Biochemist: A tyrosine sits on a strand of our target, a bacterial PsbP C-terminal domain-containing protein, facing a nanobody binder.

The target is MRALILLIASAFALPWQAPEERPFHDPEGRYQLVLRDRWEPVTYQDGAGNTVTDIVYGSSEEGLLRIRQFKVEPGISPRAFIEREEEVSLRFRPGYLRGAIESFGGVYPESVVFNFEFTRRGQKKVARYYVFKTDETTIYLLQFEGRPNVIRSTRNRLDLIARSFRARS

The starting nanobody is QVQLAESGGGLVQPGGSLRLSCSASGGFSSMFLAGWYRQAPGKQRELVASIILAFDGETNYADSVKGRFTISRDNVEKRVYLEMNNLKPEDTAVYYCNALKRNVHYWGQGTQVTVSS

Structural biologist: That is the target's Tyr44, with numbering sequential along each chain rather than by antibody convention. All structures and outcomes here are computed predictions, not measurements.

Biochemist: The first trial changes the binder's Phe32 and Leu33, in CDR1, both to Ile. What happens?

Structural biologist: A large predicted loss. Phe32 originally lies against the target's Val42, Tyr44, Asp54 and Val56, and Leu33 against Tyr44. The variant has no reliable placement. Branched Ile may fit this surface poorly, but the mutations cannot be separated.

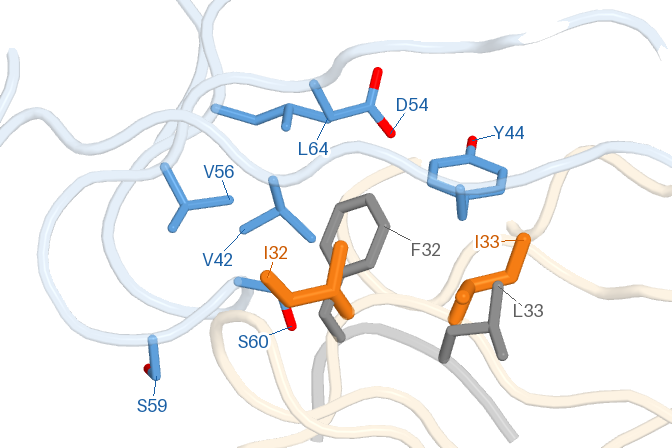
Phe32 and Leu33 to Ile near target Val42, Tyr44, Asp54 and Val56, with old side chains gray, new ones orange and target residues blue. Throughout, dashed lines are the polar contacts of just the one model drawn; the description keeps to bonds found in a majority of the models.

Biochemist: What about Ile52 to Tyr in CDR2, with Arg102 to Tyr in CDR3?

Structural biologist: The predicted effect is strongly negative. Ile52 rests on target Tyr44, while Arg102 touches target Ser59 near the like-charged Arg38. With both tyrosines, the complex becomes uncertain. Either ring might be too bulky.

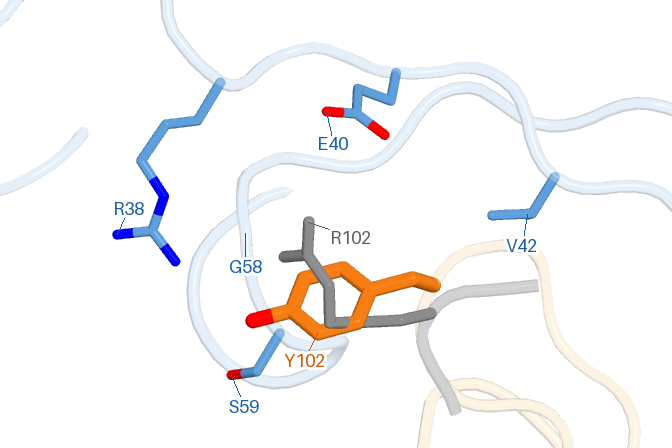
Arg102 to Tyr near target Arg38, Glu40 and Ser59.

Biochemist: And Ile52 to Leu with Leu53 to Phe, both in CDR2?

Structural biologist: A predicted gain, and both enter the working design. Leu52 keeps the packing on target Tyr44. Where Leu53 only grazes target Glu61 and Arg121, Phe53 makes a backbone hydrogen bond to Arg121. The binder's Ala54 gains target Leu64, and its Phe55 trades Glu145 and Gly146 for Asp54. The loop seems to reseat, though neither mutation earns the credit alone.

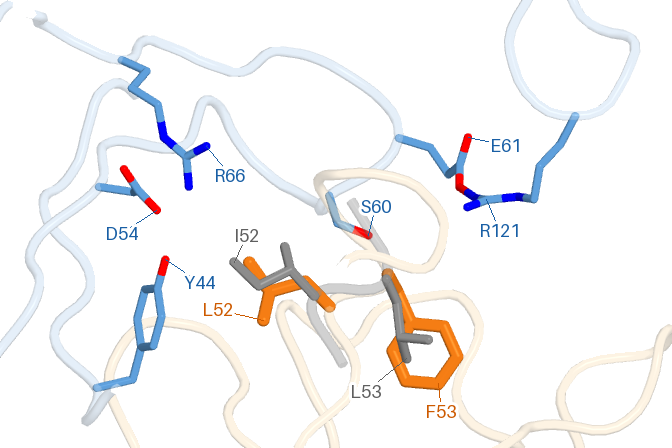
Ile52 to Leu and Leu53 to Phe near target Tyr44, Glu61 and Arg121.

Biochemist: How does Glu58 to Tyr, in CDR2, compare with that working design?

Structural biologist: It is predicted to be very damaging. Glu58 forms a salt bridge with target Arg66, which neutral Tyr cannot reproduce, and no dependable arrangement emerges. The charge pair probably helps position the loop.

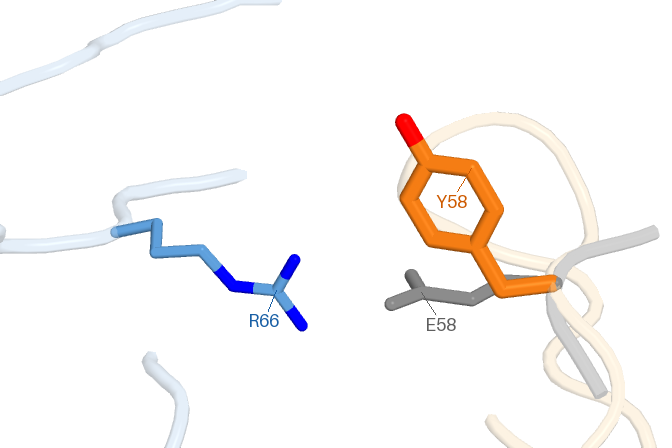
Glu58 to Tyr, laid onto the earlier design's pose, beside target Arg66.

Biochemist: Suppose Phe32 to Ile comes with Asp56 to Asn in CDR2?

Structural biologist: That gives a large predicted loss. Phe32's hydrophobic contacts are at stake, along with Asp56's packing on target Arg120 and salt bridge to Arg121. Asn has a similar shape but no charge. The variant's placement is doubtful, and either mutation could be responsible.

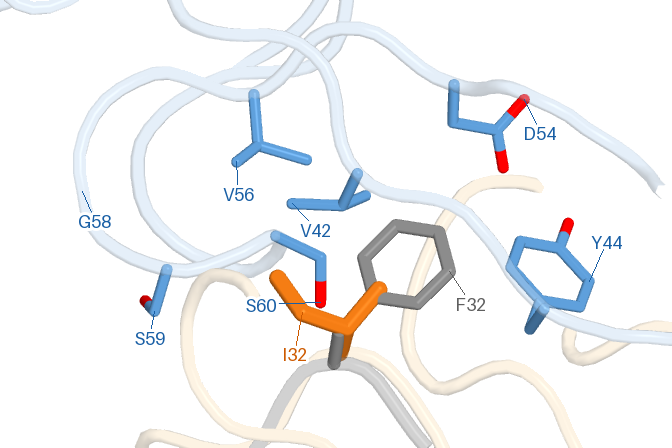
Phe32 to Ile near target Val42, Tyr44, Asp54 and Val56.

Biochemist: What does Phe32 to Met do alone?

Structural biologist: The predicted effect is sharply negative. Phe spans the target's strands from Val42 and Tyr44 to Asp54 and Val56, whereas Met yields no convincing complex. Considering the Ile variants too, I infer that this patch needs a broad, flat ring as well as hydrophobicity.

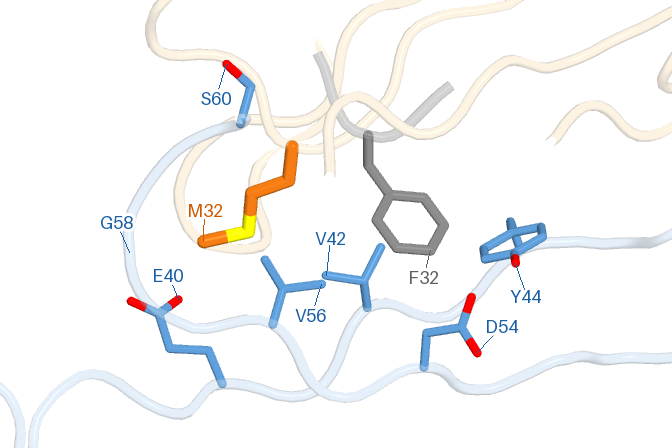
Phe32 to Met near target Val42, Tyr44, Asp54 and Val56.

Biochemist: And Glu58 to Asp?

Structural biologist: A large predicted loss. Asp still forms the salt bridge to target Arg66, so the contacts do not explain it. Since Tyr also fares badly, Glu's reach and charge may both matter.

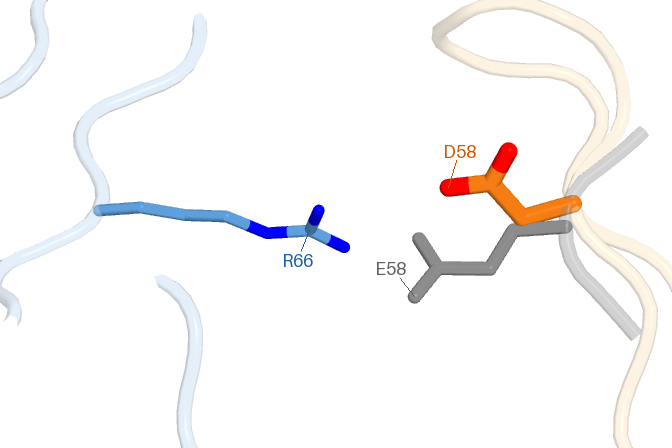
Glu58 to Asp beside target Arg66.

Biochemist: What comes of Ala54 to Ser with Phe55 to Trp, in CDR2?

Structural biologist: The pair is predicted to be damaging. Ser54 touches target Leu64 just as Ala does. Phe55 lies against target Asp54, Leu64 and Arg66, but Trp keeps only Leu64. The larger ring may fit less well, although Ser's added polarity could contribute.

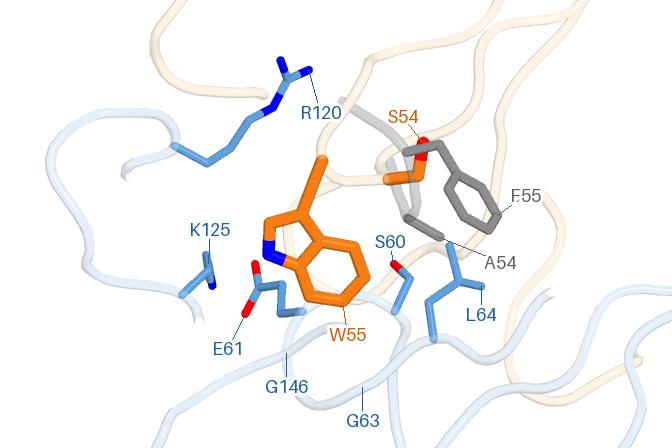
Ala54 to Ser and Phe55 to Trp near target Glu61, Leu64 and Arg120.

Biochemist: How about Leu33 to Met with Asn103 to Leu in CDR3?

Structural biologist: The predicted loss is large. Leu33 meets target Tyr44, while Asn103 touches target Val42 and hydrogen-bonds to the backbone of Thr43. A Leu side chain cannot make that bond, and the variant has no trustworthy placement.

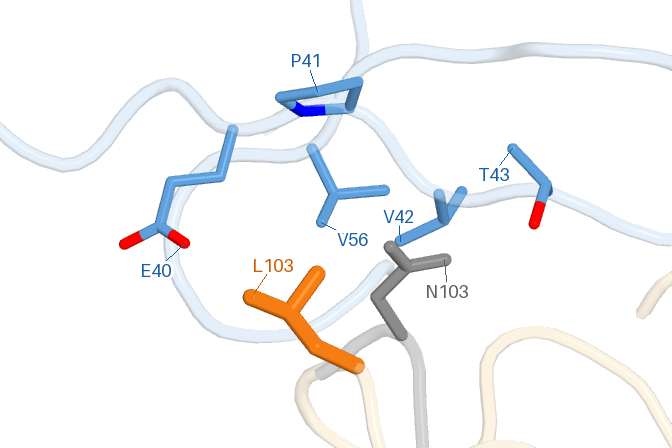
Asn103 to Leu near target Glu40, Val42 and Thr43.

Biochemist: And Leu33 to Met by itself?

Structural biologist: A predicted loss, smaller than the pair's, suggesting that Asn103 to Leu adds harm. Met still meets target Tyr44, but the binder's framework Leu47 loses target Gln45 and Asp46, even as its Phe32 gains Ser60 and its Leu100 gains Val42. Leu's shape may seat the nanobody better.

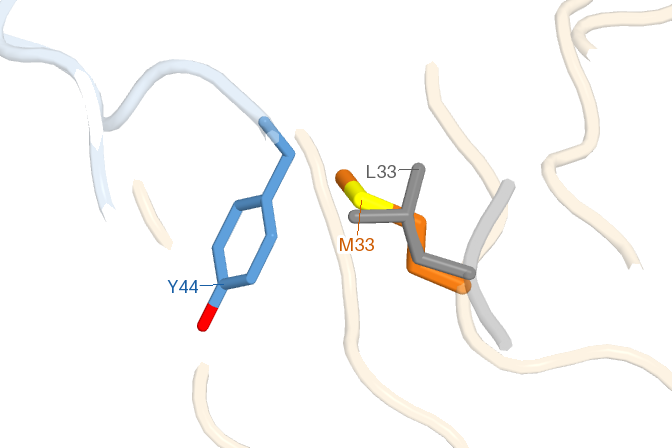
Leu33 to Met beside target Tyr44.

Biochemist: What about Ser29 to Arg in CDR1, with His105 to Asn in CDR3?

Structural biologist: They are predicted to be advantageous, and the working design takes both. Ser29 hardly reaches target Glu61, whereas the long, positive Arg packs against it and forms a salt bridge. His105 brushes target Thr43, and Asn makes no lasting contact. The binder's Leu100 also picks up target Val42, and its Glu77 packs on Arg121. The bridge plausibly helps, but is not isolated.

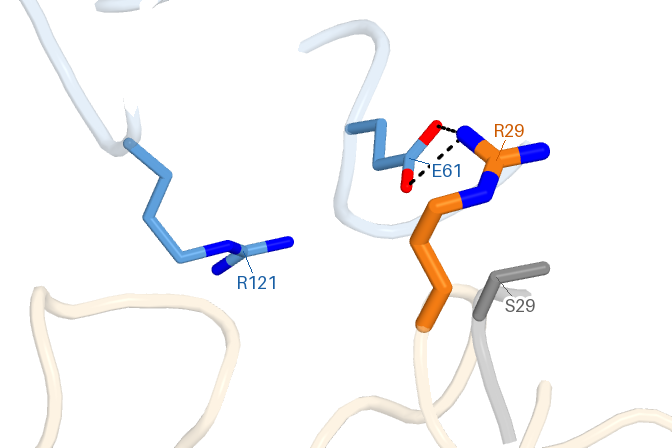
Ser29 to Arg near target Glu61 and Arg121.

Biochemist: And Leu33 to Gly with Asp56 to Ile?

Structural biologist: The predicted effect is heavily negative. Gly removes the side chain resting on target Tyr44, and Ile removes the charge that now pairs with target Arg120. The complex cannot be placed with confidence, and either removal might account for that.

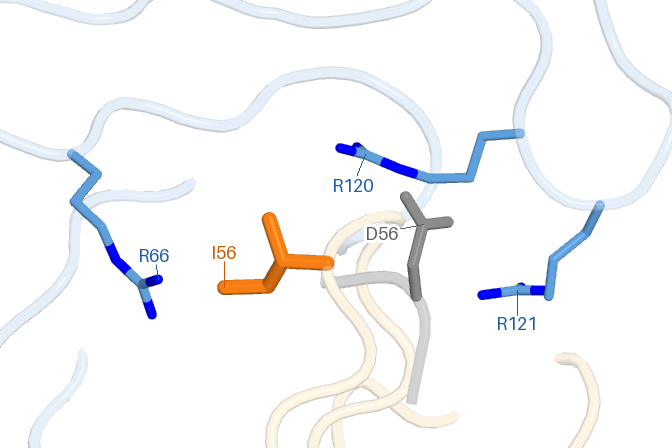
Asp56 to Ile, laid onto the earlier design's pose, near target Arg66, Arg120 and Arg121.

Biochemist: How does Arg102 to Pro fare?

Structural biologist: A predicted gain, carried into the working design. Arg touches target Gly58 and sits near positive Arg38. Pro instead nestles against target Glu40, Val42 and Val56, and the binder's Asn103 gains a hydrogen bond to Glu40. A compact, neutral ring probably relieves repulsion and fits where Tyr may not. The binder's Arg29 loses its bridge to target Glu61, so that bridge appears dispensable here.

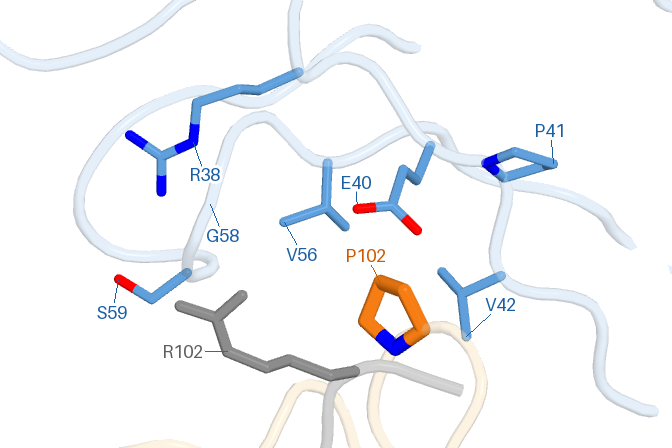
Arg102 to Pro near target Arg38, Glu40, Val42 and Val56.

Biochemist: What does Leu100 to Ser do in CDR3?

Structural biologist: It is predicted to be severely damaging. Leu100 covers target Val42, and with small, polar Ser no reliable complex forms in the model. Hydrophobic cover there seems important.

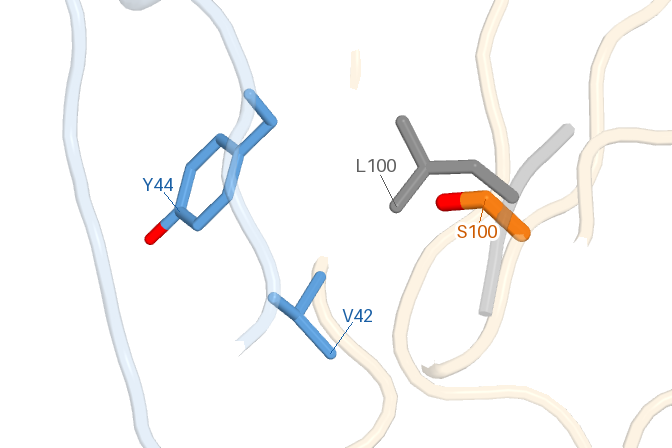
Leu100 to Ser near target Val42 and Tyr44.

Biochemist: And Phe53 to Tyr?

Structural biologist: It is predicted to be tolerated, with essentially no change, so Phe stays. By now Phe53 only skims target Ser60, Glu61 and Arg121. Tyr53 makes a backbone hydrogen bond to Ser60, while the binder's Pro102 loses target Val56. Those shifts may cancel.

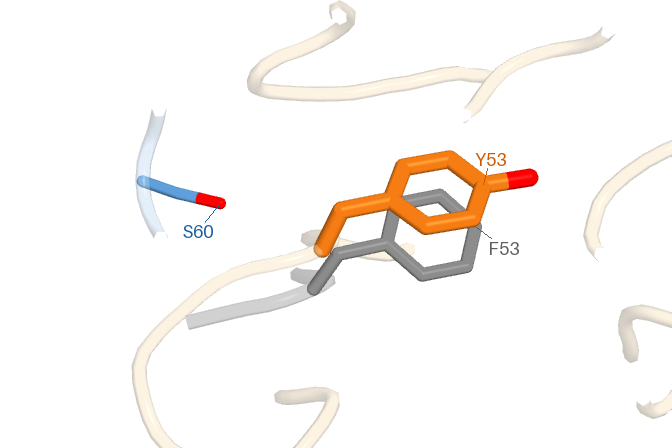
Phe53 to Tyr beside target Ser60.

Biochemist: Which design comes out best overall?

Structural biologist: The one combining Ser29 to Arg, Ile52 to Leu, Leu53 to Phe, Arg102 to Pro and His105 to Asn. It shows a large predicted gain over the start, with a confidently modelled interface.

Its sequence is QVQLAESGGGLVQPGGSLRLSCSASGGFRSMFLAGWYRQAPGKQRELVASILFAFDGETNYADSVKGRFTISRDNVEKRVYLEMNNLKPEDTAVYYCNALKPNVNYWGQGTQVTVSS

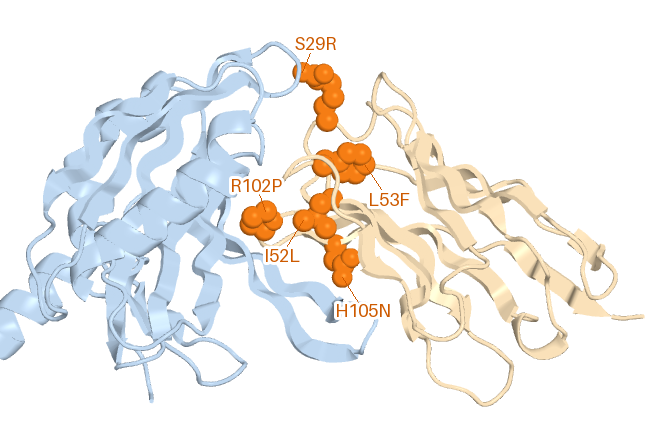
The final complex, with the target pale blue, the binder pale orange and side chains that differ from the start as orange spheres.

Biochemist: So what does this target want from a binder?

Structural biologist: The predictions favor hydrophobic cover across its strands: the binder's Phe32 over Val42, Tyr44 and Val56, Leu33 and Leu52 on Tyr44, Leu100 and compact Pro102 on Val42, and Ala54 and Phe55 against Leu64. Around that patch, they favor binder Glu58 opposite target Arg66 and, less certainly, binder Asp56 opposite Arg120 and Asn103 hydrogen-bonding to Glu40. Binder position 53 accepts either Phe or Tyr.

They argue against losing the ring at binder position 32, replacing Leu33, making position 100 small and polar, shortening or neutralizing Glu58, and probably placing positive charge near target Arg38. Even conservative swaps are predicted to be costly at the center of this site.